The target is a bacterial protein of the endoribonuclease L-PSP family, possibly a single domain of it. The site is a helical surface bordered by loops and by strand residues near the N-terminus, and the binder is an antibody Fv.

Target: MQKIDRVPSGHAGRSRSCAYADLIWTVATSPDTSLDIAGQTHQALNSLSASLAGLGSDHSRMLSALILLADMRDKPLVDEIWAQWIGDDPQHWPQRACYGVDLGGKLLIEIIVTAVLGSADGA

Starting design: VH: QVQLVQSGAEVKKPGASVKVSCKAFGYTFTDYDMHWVRQAPGQGLEWVGWIDIEDDWPRYAQKFQGRVTMTRDTSISTAYMELSRLRSDDTAVYYCARMNDYGPLTLASWGQGTMVTVSS VL: DIQMTQSPSSVSASVGDRVTIACQASQYIGSDLNWYQQRPGKAPQLLIYKASSLQSGVPSRFSGSGSGTDFTLTINSLQPEDFATYYCQQGLRLPLTFGGGTKLEIK

Structure prediction before any mutation:
Amino acid sequence: MQKIDRVPSGHAGRSRSCAYADLIWTVATSPDTSLDIAGQTHQALNSLSASLAGLGSDHSRMLSALILLADMRDKPLVDEIWAQWIGDDPQHWPQRACYGVDLGGKLLIEIIVTAVLGSADGA
Amino acid sequence: QVQLVQSGAEVKKPGASVKVSCKAFGYTFTDYDMHWVRQAPGQGLEWVGWIDIEDDWPRYAQKFQGRVTMTRDTSISTAYMELSRLRSDDTAVYYCARMNDYGPLTLASWGQGTMVTVSS
Amino acid sequence: DIQMTQSPSSVSASVGDRVTIACQASQYIGSDLNWYQQRPGKAPQLLIYKASSLQSGVPSRFSGSGSGTDFTLTINSLQPEDFATYYCQQGLRLPLTFGGGTKLEIK
């Protein structure tokens, strides 16, 4: 039975990322919540890229993404930034949903992702 | 505006350790990851590793795993790379590099480099 | 690891020439390809990110193209300051990997 790999978050009671078998679970937010939605979206996507890369994966290997927004009026701008980030290859696009929810404080966006390890790239 | 200033050249014997510093100016240090890249004389660029904004999870190239430690001191906006059990093929210029605003794996700003020479 | 192959390893050219440098990834990297310039004795500098986006302050005579595995850096109307070594680098996955470099020399 494989063990669960856990990446520390710096916060008690939760991990930055977990991996089990070939699957990855990770959550990304903006480290600087003083930024506007465009800035927080870029920072959340950068953090997501870093988390996936650190586990030997990348954004082309995501299965699902759930985007949580403090204000759904921001969705069109977030979609534009997402489109640039994820690229134009449909084979790399995750299943995605986007919901409005109270995120607390100044946090404008949170992204919840499942992905697969990049072991096929090593072959 | 963004500026990375590295510590001076080092001459070391095989088996010793070296700690290179990289002091950052002109941006919010805690918002950006730091990478380290080296270049042996007359050779290309080789990624050594990085330390992300959470500090708890630095990642290193496999060939350096077990010999390199990357840390930072946010009170003085300084990143460090320590390489131990040096050998002659560690002779290189070591650069720190800050990530791009739009991608953590794009290196937008580079320090001036620190020459580390390992010789008996 | 994703291996990056540059060609040619060196090129001689004159001021005013157009130069094209190729970079090939060992596997699909989408548009996650960066270009750097390194002048002799200096640190590398970012020219282009995401295959075709020009870094702030970089002259418009530089352009990048390509996606997937095959990428090109083009320098139109070479200037004296462009004689340097150029590196491509994939930015999709760790470890970061660089091409072997292309040295551009004045003829």

All structures and changes in binding are computational predictions, not laboratory measurements. Numbering is sequential along each chain. Binder residues carry the prefix VH or VL, and unprefixed residues belong to the target. Each design is made from, and compared with, the best design so far, called the parent.

Design 1 carries VL L94Y, at a CDR-L3 leucine that rests against the helix residue A53. The result is a large predicted loss. The complex cannot be modelled reliably, but the space beside A53 may be too small for an aromatic ring.

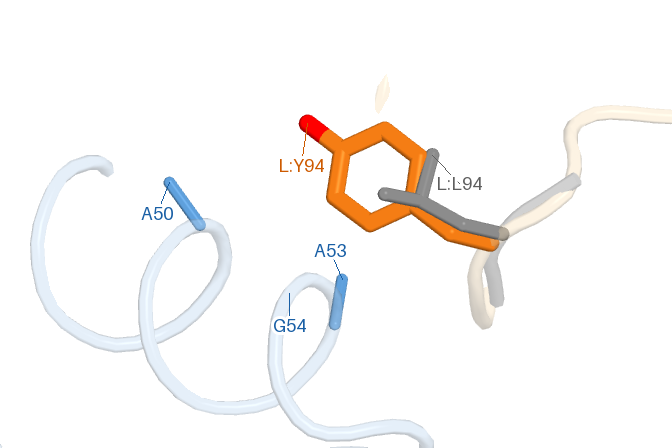
VL L94Y overlaid on the parent pose, with the old side chain gray, the new one orange, and target A50, A53 and G54 blue. In every panel, a dashed line is a polar contact in that particular model; the discussion ignores those that don't recur across predictions.

Design 2, VL L92R, replaces a leucine lying against D58. Computed binding goes down sharply, and no dependable pose emerges. Although arginine could in principle pair with D58, its length or charge may be unsuitable here.

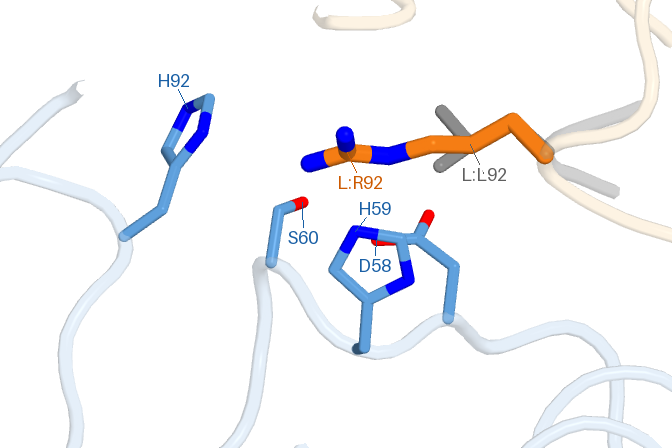
VL L92R overlaid on the parent pose, near D58, H59 and H92.

In design 3, VL R93Y replaces an arginine that forms a salt bridge with D58 and sits near the positive R61. This is expected to be a much weaker binder. Its placement is uncertain, so a poor fit of the bulky phenol is only a conjecture.

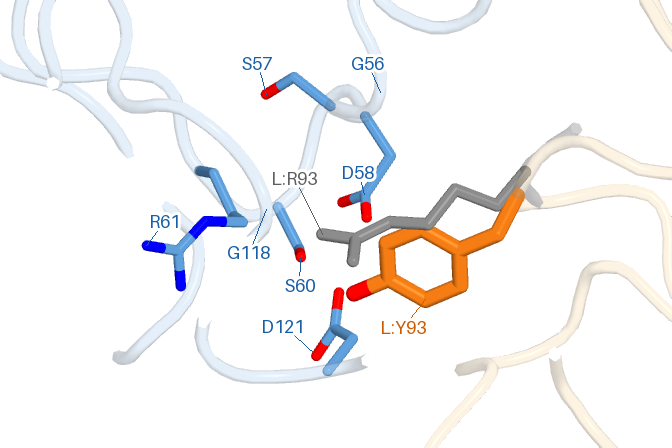
VL R93Y overlaid on the parent pose, near D58, R61 and G118.

Design 4, VH E54A, shortens a CDR-H2 glutamate that only grazes P8, S9 and R16. It is superior by the score and becomes the parent. The alanine has no persistent contact, while VL L92 now touches H59. Removing a poorly paired charge from an acidic loop may reduce repulsion or the cost of shedding water.

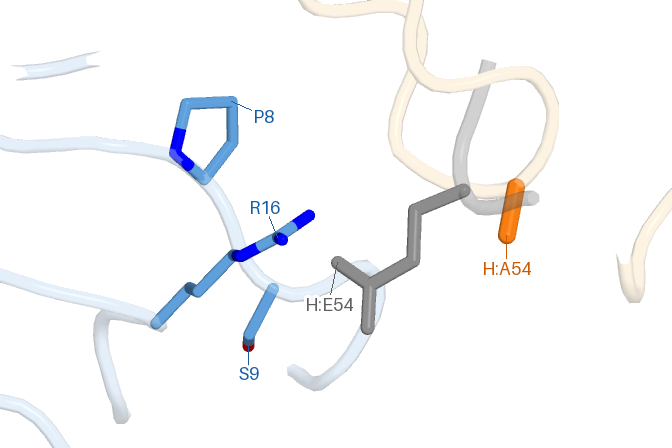
VH E54A beside P8, S9 and R16.

Design 5, VH D33Y/N100S, changes an aspartate that brushes A50 and an asparagine that scarcely reaches N46. Computed binding goes up, and both mutations are kept. VH Y33 covers A50 and hydrogen-bonds to R16, whereas VH S100 has no stable partner. Elsewhere, VH W50 gains contact with A50, VH L105 with A53, and the VL D1 backbone with D121. The tyrosine plausibly fills a gap over the helix, but neither mutation is tested alone.

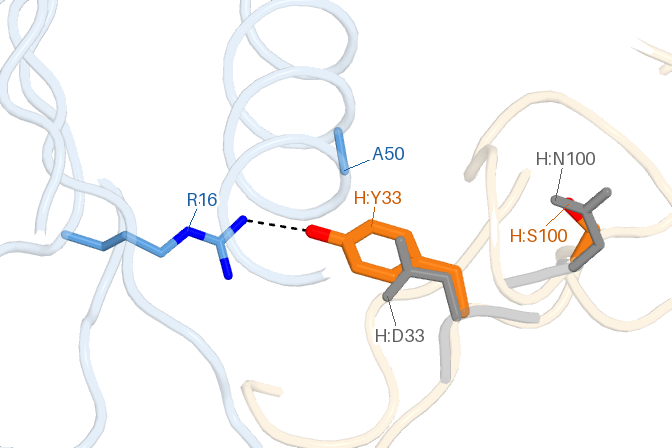
VH D33Y/N100S with R16 and A50.

Design 6, VL L92D, returns to the leucine against D58. It is far inferior by the score. The new carboxylate lies close to that of D58, and the VL R93 salt bridge and the VL Y28 contact with H92 disappear. Repulsion probably contributes, although the result with arginine suggests a broader preference for a nonpolar side chain.

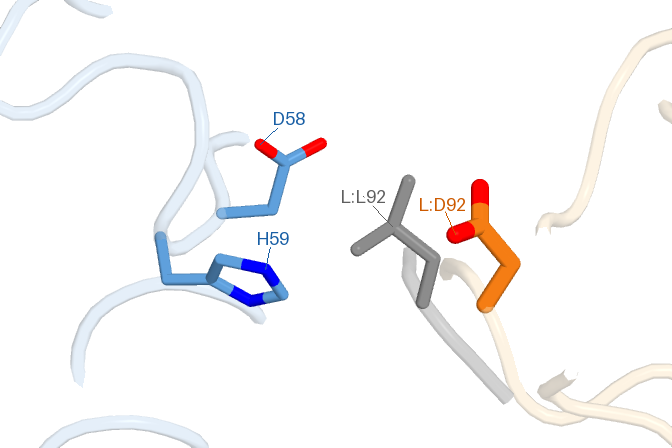
VL L92D beside D58 and H59.

In design 7, VH W57Y alters a CDR-H2 tryptophan spanning V7, R16, G54 and L55. A predicted loss follows. Tyrosine touches only V7 and P8, suggesting that the larger indole is needed to bridge strand and helix.

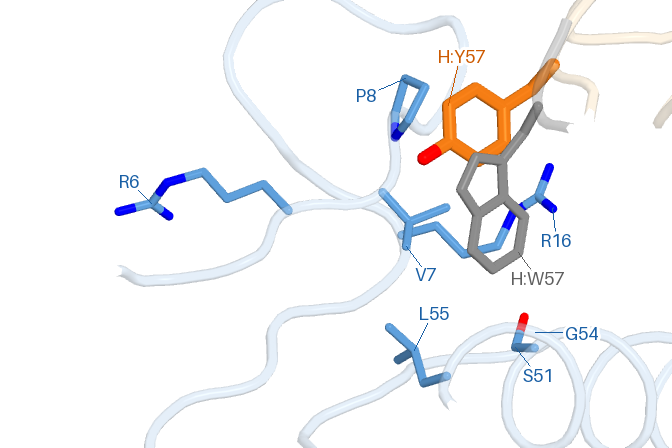
VH W57Y among V7, P8, R16, G54 and L55.

Design 8, VH D55Q, neutralizes a CDR-H2 aspartate that forms a salt bridge with R16. Computed binding goes down. Glutamine lies along P8 and S9 and hydrogen-bonds to the G10 backbone, but this apparently does not repay the lost charge pair. VH W57 also loses contact with R16.

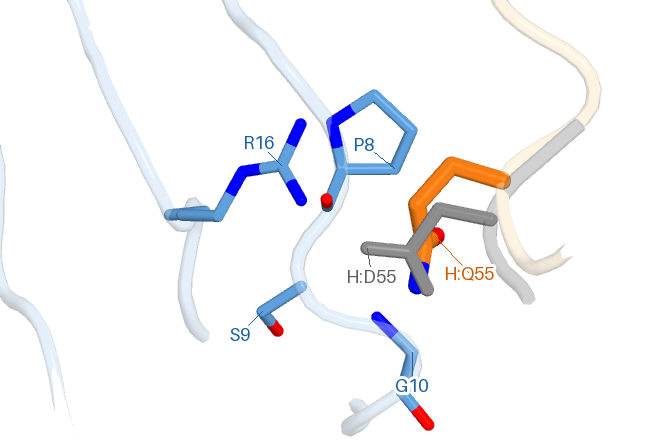
VH D55Q with P8, S9, G10 and R16.

Design 9, VH D55E/VL L94G, changes both that partner of R16 and the leucine on A53. The predicted loss is large. Glutamate keeps the charge but only skims R16 and the S9–H11 loop, while glycine trades side-chain packing for a backbone hydrogen bond with A53. Either altered salt-bridge geometry or lost nonpolar contact could be responsible.

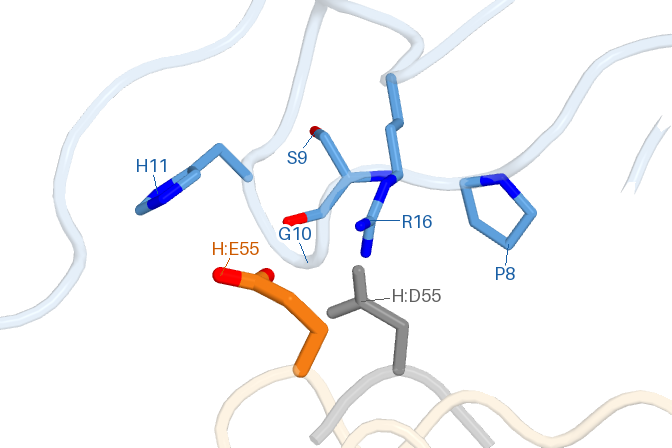
VH D55E near S9, G10, H11 and R16.

Design 10, VH D55Y/W57Y, replaces the same aspartate along with the tryptophan between V7 and L55. It is expected to be a weaker binder. VH Y55 contacts S9, G10 and R16 and hydrogen-bonds to the S9 backbone, while VH Y57 again reaches only V7 and P8. These contacts seem not to offset the missing salt bridge and helix packing.

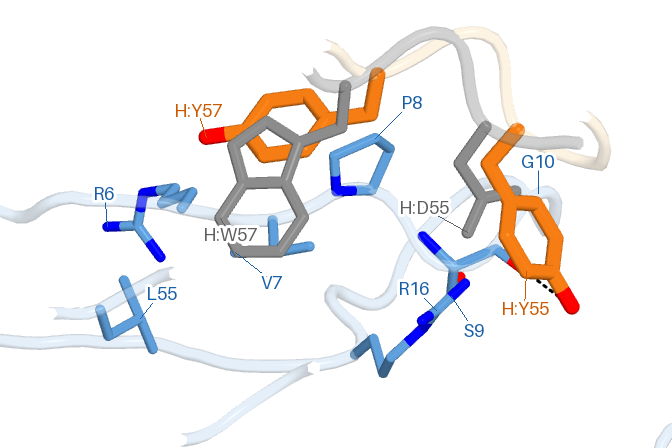
VH D55Y/W57Y with V7, P8, S9, G10 and R16.

Design 11, VH D101H/L105Y, alters two CDR-H3 residues: an aspartate whose backbone hydrogen-bonds to N46, and a leucine against A53. Computed binding goes down steeply. Without a reliable pose, contacts cannot explain the result or assign it to either mutation.

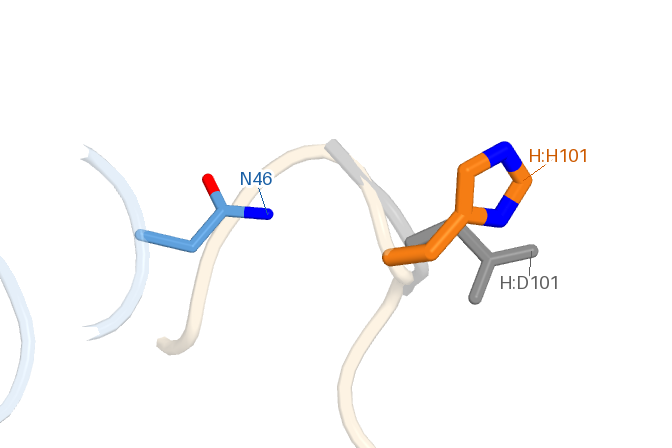
VH D101H overlaid on the parent pose, beside N46.

Design 12, VH D31F, replaces a CDR-H1 aspartate in marginal contact with P31. It gives a predicted gain and is carried forward. Phenylalanine lies against both P31 and D32 of the target. Aromatic rings pack well on proline, and the mutation also removes a negative charge that sits near D32 in the starting model, so both effects may help.

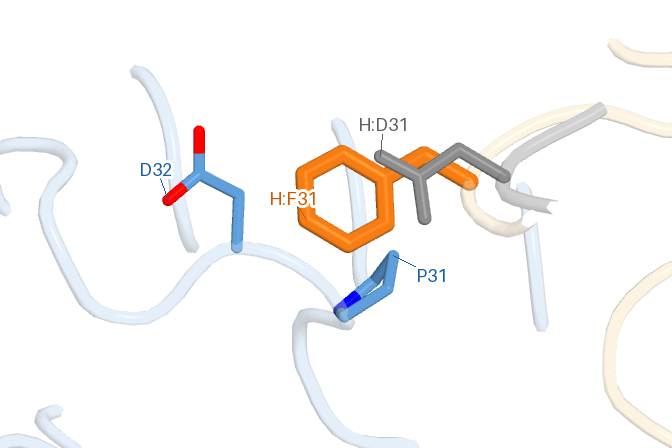
VH D31F beside target P31 and D32.

In design 13, VH W50Q replaces a tryptophan resting on A50. The variant is inferior by the score. Glutamine finds no lasting contact, and the interactions of VH M99 with N46 and VL D32 with H59 are lost. The broad ring probably helps seat the Fv on the helix.

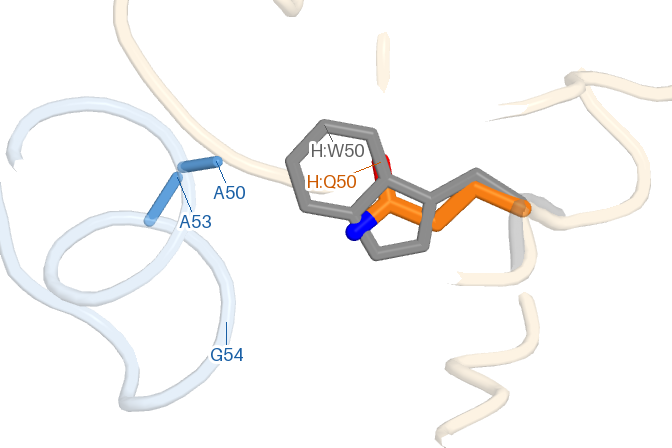
VH W50Q near A50, A53 and G54.

Design 14, VL R93H, revisits the arginine paired with D58 and close to R61. Computed binding is about the same, and the parent stays. Histidine hydrogen-bonds to D58 and touches G56, S57, G118 and S119, while VL Q27 gains a hydrogen bond to S119. The salt bridge thus appears replaceable by a compact polar ring that still engages D58.

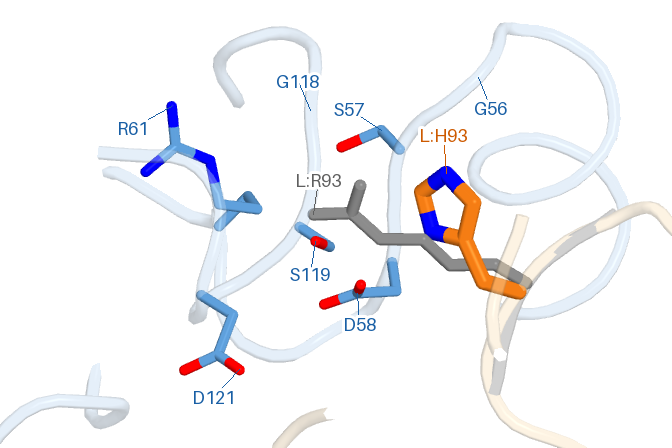
VL R93H among G56, S57, D58, R61, G118 and S119.

Design 15, VL D32E, lengthens a CDR-L1 aspartate that hydrogen-bonds to H59. There is no clear predicted change, and the mutation is not kept. Glutamate leans on H59 without the hydrogen bond, apparently an even exchange.

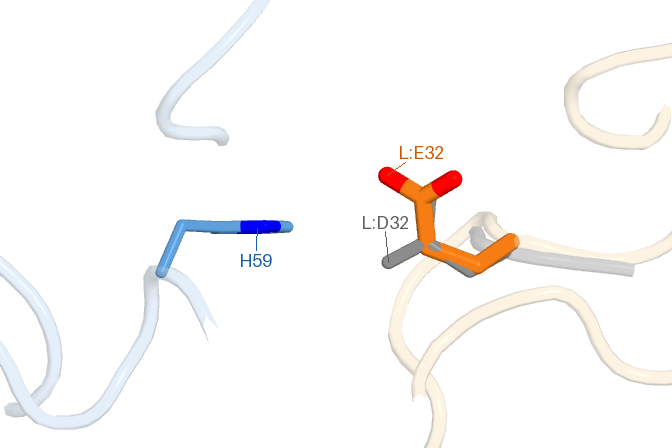
VL D32E beside H59.

Design 16, VH F31N/P104I, changes the phenylalanine on P31 and D32 and a CDR-H3 proline set against N46, S49 and A50. It is expected to be a far weaker binder. Asparagine keeps only P31, isoleucine keeps S49 and A50, and VH L105 leaves A53. Reduced aromatic packing and a reshaped CDR-H3 are both plausible causes.

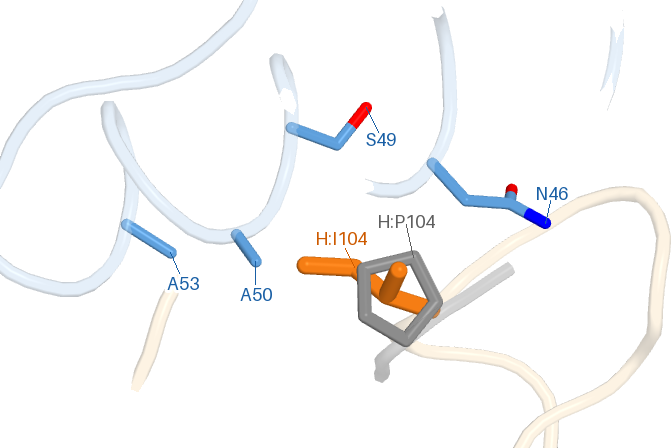
VH P104I with N46, S49, A50 and A53.

Design 17, VH P104R, mutates that helix-facing proline alone. It is roughly level with the parent by the score and is not adopted. Arginine hydrogen-bonds to S49 and the W85 backbone and also contacts H59. VH Y32 and VH D101 gain hydrogen bonds to Q43, and the VH S100 backbone gains one to N46, but earlier contacts with N46 and A53 vanish. The changes appear to cancel.

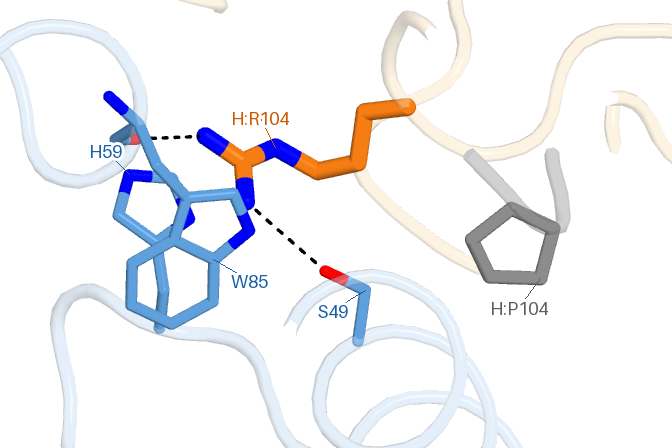
VH P104R with S49, H59 and W85, the parent overlaid on the variant's pose.

The best overall is design 12, which carries VH D31F/D33Y/E54A/N100S and an unchanged VL. Its interface is modelled with confidence, and it is expected to be a much stronger binder than the start.

Final design: VH: QVQLVQSGAEVKKPGASVKVSCKAFGYTFTFYYMHWVRQAPGQGLEWVGWIDIADDWPRYAQKFQGRVTMTRDTSISTAYMELSRLRSDDTAVYYCARMSDYGPLTLASWGQGTMVTVSS VL: DIQMTQSPSSVSASVGDRVTIACQASQYIGSDLNWYQQRPGKAPQLLIYKASSLQSGVPSRFSGSGSGTDFTLTINSLQPEDFATYYCQQGLRLPLTFGGGTKLEIK

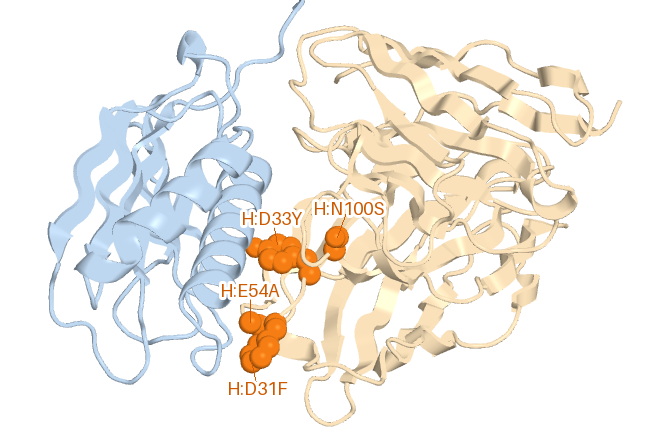
The final complex, with the target pale blue, the binder pale orange, and side chains that differ from the start as orange spheres.

The predictions favor nonpolar cover along the target helix: aromatic VH Y33 and VH W50 on A50, leucines VH L105 and VL L94 on A53, and VH W57 reaching from V7 to L55. CDR-H3 adds a backbone hydrogen bond to N46. Around this core, they favor a ring at VH 31 against P31, a small neutral residue at VH 54, and aspartates at VH 52 and VH 55 paired with R16. Near D58 they favor leucine at VL 92 and arginine or histidine at VL 93. Glutamate at VL 32 and arginine at VH 104 are tolerated without benefit. The changes to avoid, by these predictions, are either charge at VL 92, tyrosine at VL 93 or VL 94, smaller replacements for the two tryptophans, and loss of the VH D55 salt bridge.